The target is a Bacilli inosine-uridine preferring nucleoside hydrolase.

Target sequence: MGGGSFGNKTPAAEFNIYVDAEAAKVVFESGAKLTMVGLDLTHQALAQDREIAAIENIDGEVAAFTVELLKFFRSTYLDVFEIDGGPIHDACCIAYCINPEVFTTKQLHVDIEVKAEHTYGMTVIDYHHVLEKEPNAHVAMELNQDIFWDMLYSSLRNLNK

Starting minibinder sequence: MRRPLSRRDSDAFWRALVRQIVVEARRYGHGERVARFLARIRRRLPDFREVLDFVLRVIERAA

Predicted starting complex, target first:
Amino acid sequence: MGGGSFGNKTPAAEFNIYVDAEAAKVVFESGAKLTMVGLDLTHQALAQDREIAAIENIDGEVAAFTVELLKFFRSTYLDVFEIDGGPIHDACCIAYCINPEVFTTKQLHVDIEVKAEHTYGMTVIDYHHVLEKEPNAHVAMELNQDIFWDMLYSSLRNLNK
Amino acid sequence: MRRPLSRRDSDAFWRALVRQIVVEARRYGHGERVARFLARIRRRLPDFREVLDFVLRVIERAA
């Protein structure tokens, strides 16, 4: 999924929503159950010194590749965004499917901006219920760091070659 | 105590991680970075062909 209270394509808009905001609006208005895993959550999933050291202690080629990949990702985000770590998006979604305790969610109303110049593609999240609309999404809120990273470490051990 | 992950779930989780990182590296105009990373992996892990094939497929689709 995508979205967030801030953007990475524009100051307001997350990349996946921005590229087709009209389609996102249809999905959010559809009445389907959905979970929005946005930048607010994925920016909590940054592999830094502690996580990298943990993976370096795992034997095998999968772990060795993964630690190099994460170092590469970290350096990329430092160079481009001055952020010490790359936010892990898709793996957070898979982690949630495997174990829903990996992050907390809150049922909120989310509108998609499709008209305004500066906010096109923004996910407008009604955190304080000021609109008094029915919630249409489960918005990912807080990552359980231990659960998420232990899942990665366990995955690397399972795939060990 | 965490519940054991299946090998299938482990693979799905790990491939999602790899795919995202490669796609984002290309998106930010760092194709040369991706090429240098792959060269380093080929030197360090020369027998890990399955990963290289997967990464190359992701690169081809992220054009």

All structures and binding effects described here are computed, and none has been tested by experiment.

## Mutant 1: A12I, F13R, R33W

In the first helix of the starting template, Ala12 grazes target Ile94, and Phe13 lies against target Ala91, Ile94, Ala95, Phe148, Met151 and Leu152. The second helix's Arg33 touches target Phe72 and forms a salt bridge with Asp79. With all three replaced, the mutant underperforms in silico. Ile12 packs against Ile94, and Arg13 hydrogen-bonds to target Ser155 and the Met151 backbone but leaves Ala91, Ala95 and Phe148. Trp33 reaches target Leu69 but forfeits the salt bridge. Placing a charge in a nonpolar pocket is one likely cost.

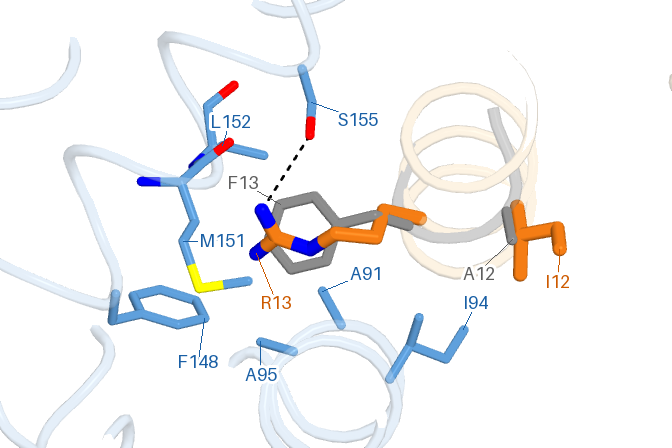
F13R and A12I near target Ala91, Ile94, Phe148 and Met151, with old side chains in gray, new ones in orange and target residues in blue. These views use one predicted model apiece and draw its polar contacts as dashes; the text goes by what most predictions agree on, which may be fewer bonds.

## Mutant 2: I21P, A25L

Both changes fall in the first helix, where Ile21 contacts target Leu69, Phe72 and Phe73, and Ala25 only Phe72. The mutant is predicted to bind more tightly and becomes the template. Pro21 keeps Leu69 and Phe73, while Leu25 spans target Phe72, Phe73 and Thr76. Leucine probably covers this aromatic surface more fully, and proline may adjust the helix, though their contributions cannot be separated.

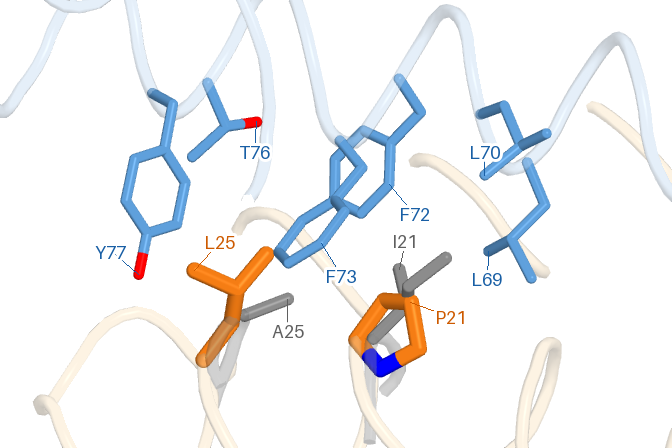
I21P and A25L beside target Leu69, Phe72, Phe73 and Thr76.

## Mutant 3: P4R, H30Y

These are loop changes: Pro4 has no lasting contact with the target, and His30 rests on target Val80. The pair is predicted to be harmless but no help, and the template stands. Arg4 finds no partner and Tyr30 rests on the same valine, leaving the interface much as it was.

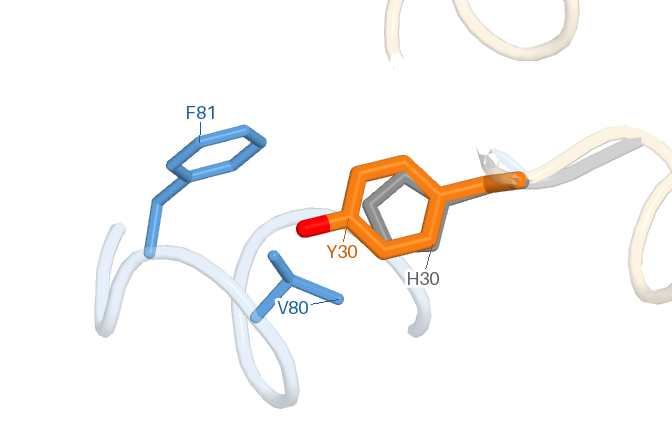
H30Y next to target Val80 and Phe81.

## Mutant 4: L17M, R33G, L56F

The template's Leu17 sits among target Ile88, Ala91 and Leu152, Arg33 pairs with target Asp79, and Leu56, in the third helix, makes no steady contact. This mutant is a poorer predicted binder. Met17 adds target Phe148, but Gly33 loses the salt bridge and scarcely reaches target Phe72, and Phe56 stays off the interface. The lost charge pair and glycine's low helix propensity could outweigh the added packing.

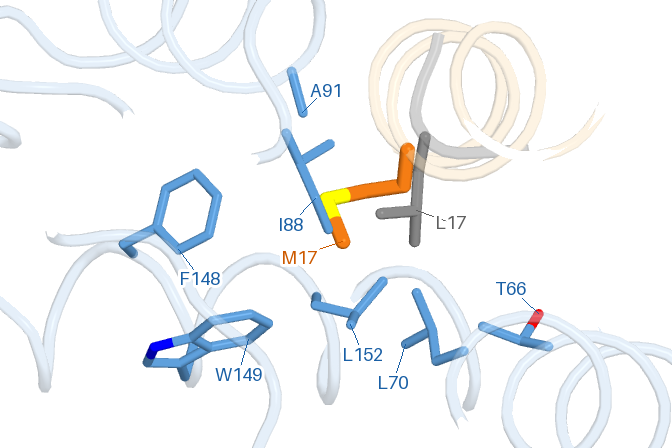
L17M among target Ile88, Ala91, Phe148 and Leu152.

## Mutant 5: Q20E, L25V, V51F

The binder's Gln20 hydrogen-bonds to the backbone of target Pro87, His89 and Asp90. Leu25 covers target Phe72, Phe73 and Thr76, and Val51, in the third helix, touches target Glu61. The three changes together are predicted to be very harmful. Glu20 loses the Pro87 bond and brings a negative charge close to Asp90, while neither Val25 nor Phe51 holds a contact. Glutamate cannot donate a hydrogen bond as glutamine does, and repulsion and lost packing probably compound the damage.

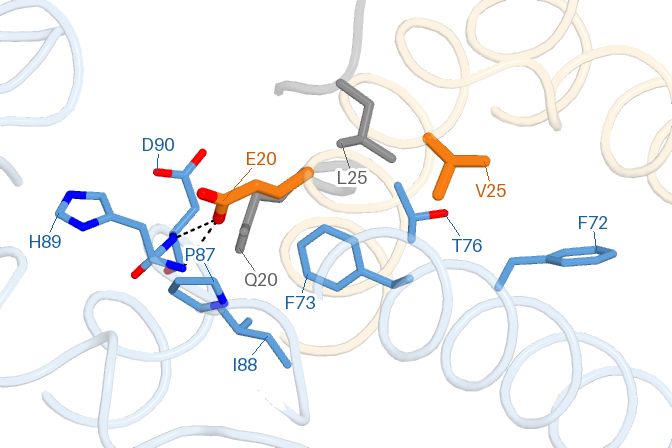
Q20E and L25V with target Phe72, Phe73, Pro87, His89 and Asp90.

## Mutant 6: Y28L, H30Y

Near the end of the first helix, Tyr28 hydrogen-bonds to target Asn8 and leans on Phe15, while the binder's His30 touches target Val80. The mutant is level with the template by the score and is not adopted. Leu28 exchanges the tyrosine's partners for target Phe81, and Tyr30 keeps Val80. This edge of the interface seems to accept either arrangement.

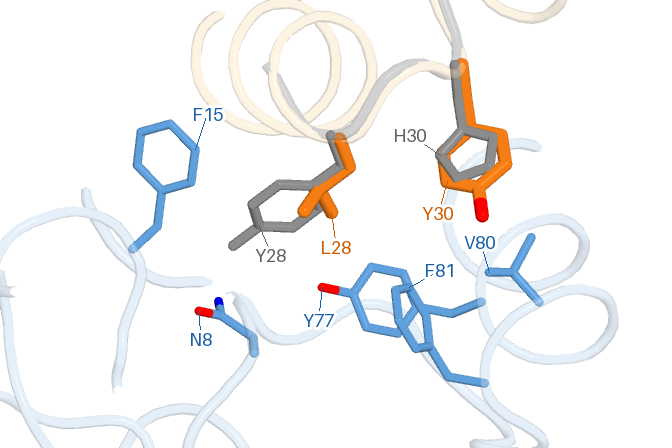
Y28L and H30Y with target Asn8, Phe15, Val80 and Phe81.

## Mutant 7: L17F, L25F, L52M

Three binder leucines change. Leu17 contacts target Ile88, Ala91 and Leu152, Leu25 contacts target Phe72, Phe73 and Thr76, and Leu52 brushes target Phe65. Predicted binding is weaker. Phe17 adds target Leu70, Phe148 and Trp149, and Phe25 adds target Tyr77 and Phe81, while Met52 has no stable partner. However, the binder's Glu24 loses its hydrogen bond to target His89, and Gln20 stops packing against Asp90. The larger rings may displace these polar neighbors, so broader contact need not mean a better fit.

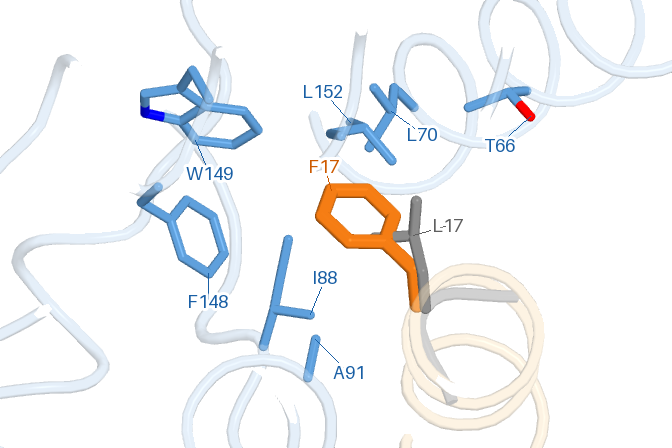
L17F among target Leu70, Ile88, Phe148, Trp149 and Leu152.

## Mutant 8: F37P, I59K

From the second helix, Phe37 lies across target Phe65, Glu68, Leu69 and Phe72. Ile59, in the third, has no consistent target contact. The mutant is a far poorer predicted binder. Neither new residue engages the target, and the binder's Arg27 and Tyr28 lose their hydrogen bonds to target Asn16 and Asn8. Proline removes a broad aromatic contact and may distort the helix, and Lys59 could also disturb the fold.

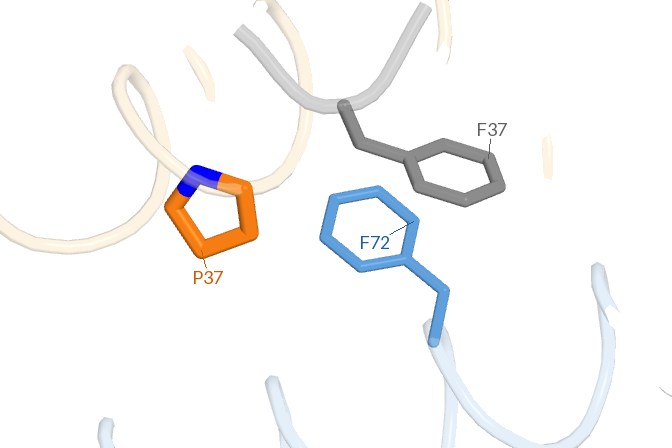
F37P near target Phe72, with the old binder superimposed on the new pose.

## Mutant 9: D9P, F13Y

Early in the first helix, Asp9 touches target Ile98, and Phe13 occupies the pocket of target Ala91, Ala95, Phe148, Met151 and Leu152. The mutant is inferior by the score. Pro9 loses Ile98, Tyr13 loses Ala95 and Phe148, and the binder's Leu5 comes away from target Ile98, Met151 and Ser154. A hydroxyl may fit this nonpolar pocket poorly, or proline may shift the start of the helix.

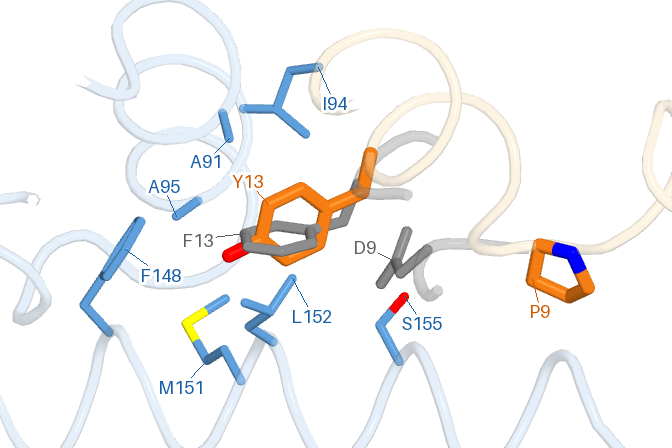
F13Y and D9P, with target Ala91, Ala95, Phe148, Met151 and Leu152.

## Mutant 10: E24R, L25A

The template's Glu24 packs against target Phe73 and Tyr77 and hydrogen-bonds to Tyr77 and His89. Its neighbor Leu25 covers target Phe72, Phe73 and Thr76. Changing both yields a mutant predicted to bind much more weakly. Arg24 turns to target Pro87 and a salt bridge with Asp84, and Ala25 holds no contact. The new charge pair apparently cannot replace the lost hydrogen bonds and leucine packing.

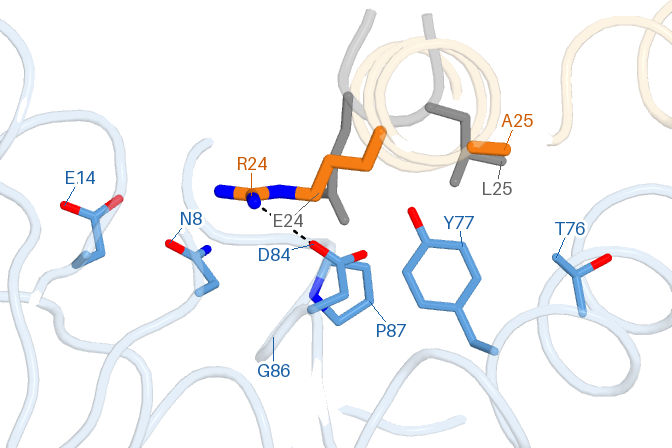
E24R and L25A near target Thr76, Tyr77, Asp84 and Pro87.

## Mutant 11: L25M, F37L

The binder's Leu25 and Phe37 share target Phe72, the former also touching Phe73 and Thr76, the latter Phe65, Glu68 and Leu69. In silico, this mutant underperforms the template. Met25 keeps the leucine's partners and adds Leu69, but Leu37 lets go of Phe72, and the binder's hydrogen bonds to target Asn8 and Asn16 disappear. Loss of the aromatic ring is a plausible cause, although methionine's flexibility may contribute.

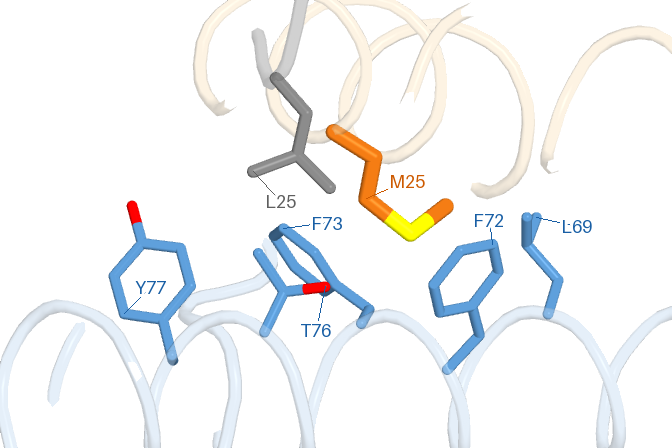
L25M against target Leu69, Phe72, Phe73 and Thr76.

## Mutant 12: H30Y, P46T, F48H

All three positions lie in binder loops. His30 touches target Val80, Pro46 has no steady partner, and Phe48 touches target Glu61. The mutant outperforms the template in silico and replaces it. The changed positions keep the same contacts, so these do not explain the gain. Since H30Y accompanied no improvement in mutants 3 and 6, the other changes are likelier sources; histidine may be a more suitable neighbor for the acidic Glu61.

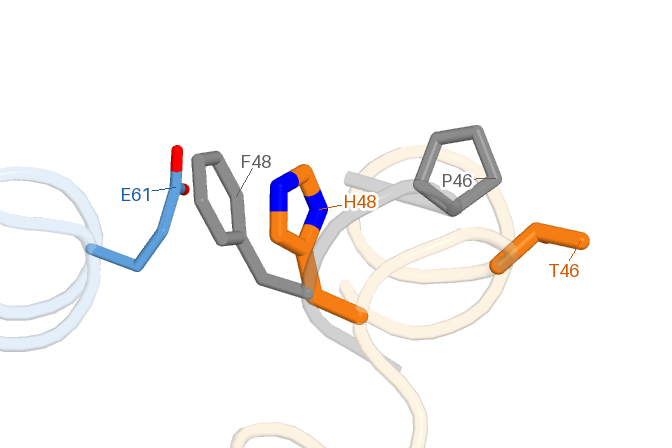
F48H and P46T, with target Glu61.

## Mutant 13: F37L, D47G

In the new template, Phe37 still spans target Phe65, Glu68, Leu69 and Phe72, while the loop residue Asp47 makes no lasting contact. These changes are predicted to be harmful. Leu37 retains only Phe72, and Gly47 touches nothing consistently. As in mutant 11, leucine seems too small to cover the whole patch, though glycine may also loosen the loop.

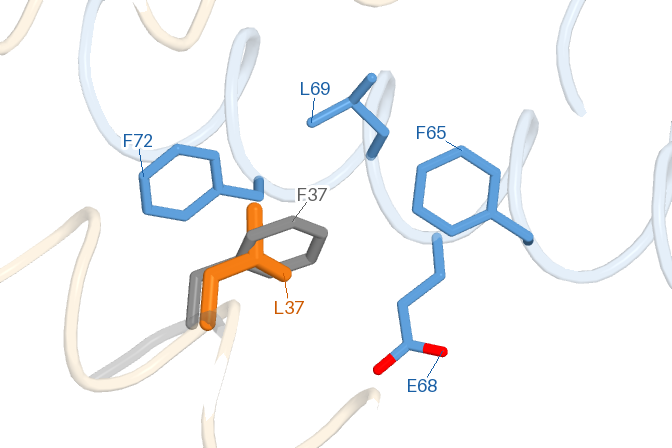
F37L beside target Phe65, Glu68, Leu69 and Phe72.

## Mutant 14: F13V, F37L

Here two binder phenylalanines change: Phe13, against target Ala91, Ala95, Phe148, Met151, Leu152 and Ser155, and Phe37, against the patch from Phe65 to Phe72. The result is far inferior by the score. Val13 reaches only Ser155 and Leu37 only Phe72. The drop exceeds that of mutant 13, which shares F37L, suggesting that emptying the Phe13 pocket carries a cost of its own.

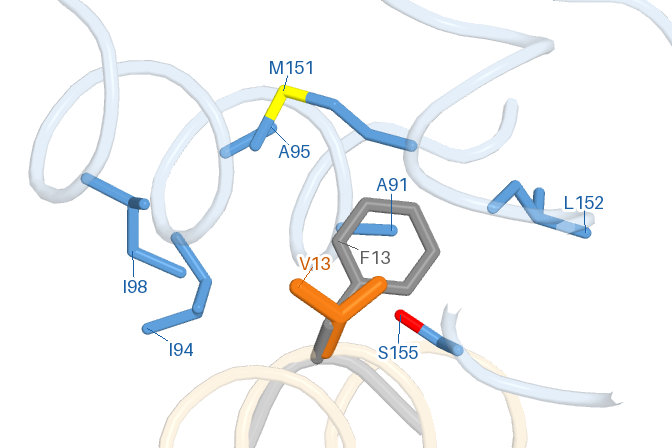
F13V facing target Ala91, Ala95, Met151, Leu152 and Ser155.

## Mutant 15: D9E, V18A

Within the first helix, Asp9 contacts target Ile98, and Val18 contacts target Phe65 and Leu69. This mutant is a better predicted binder and is carried forward. Glu9 keeps Ile98, whereas Ala18 only skims Leu69. Elsewhere in the binder, Phe13 gains target Ile94, and Gln20 gains target Phe73 while losing Asp90. Both new residues favor helices more than the old ones, which may explain a gain that their own contacts do not.

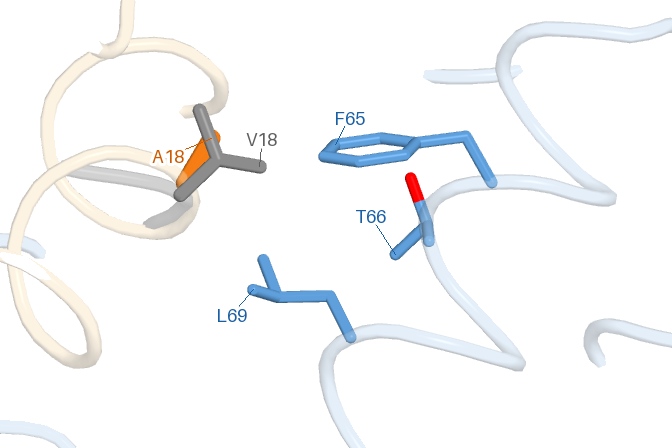
V18A near target Phe65, Thr66 and Leu69.

## Mutant 16: I41M, D47G

Ile41, in the second helix, packs against target Phe65, and the binder's Asp47 has no regular partner. The mutant is predicted to bind more weakly, so the template is retained. Met41 keeps Phe65 and adds target Glu68, and Gly47 makes no contact, which leaves the decline unexplained. D47G also appears in the inferior mutant 13, so a more flexible loop is a possible cause.

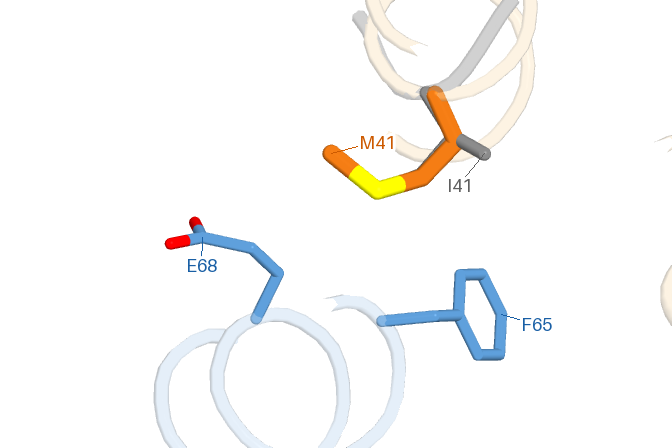
I41M beside target Phe65 and Glu68.

## What the predictions favor

The best design is mutant 15, which carries D9E, V18A, I21P, A25L, H30Y, P46T and F48H. It has a confidently modeled interface and far outperforms the starting design in silico.

Final sequence: MRRPLSRRESDAFWRALARQPVVELRRYGYGERVARFLARIRRRLTDHREVLDFVLRVIERAA

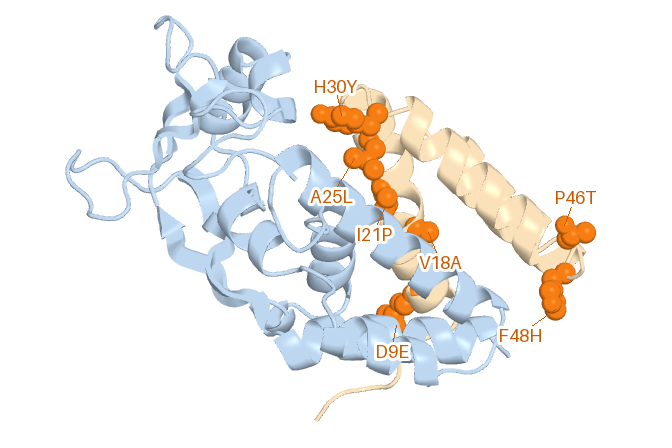
The final complex, with the target in pale blue, the binder in pale orange and side chains that differ from the start as orange spheres.

Although every mutant combines changes, the predictions consistently favor two aromatic anchors on the binder: Phe13 in the nonpolar pocket around target Ala91, Phe148, Met151 and Leu152, and Phe37 across target Phe65, Glu68, Leu69 and Phe72. Leucine is preferred at binder position 17, against target Ile88 and Leu152, and at 25, against target Phe72 and Phe73. Binder Trp14, never varied, adds nonpolar packing and a hydrogen bond to target Thr66.

The favored polar residues are a neutral Gln20 for the backbone of target Pro87 and His89, Glu24 for target Tyr77 and His89, and Arg33 for target Asp79. Binder positions 4, 28 and 30 appear tolerant, and the best design accommodates alanine at 18 and proline at 21. The models argue against smaller or more polar anchors, aromatic bulk at 17 and 25, a negative charge beside target Asp90, a positive one at 24, and possibly glycine at 47.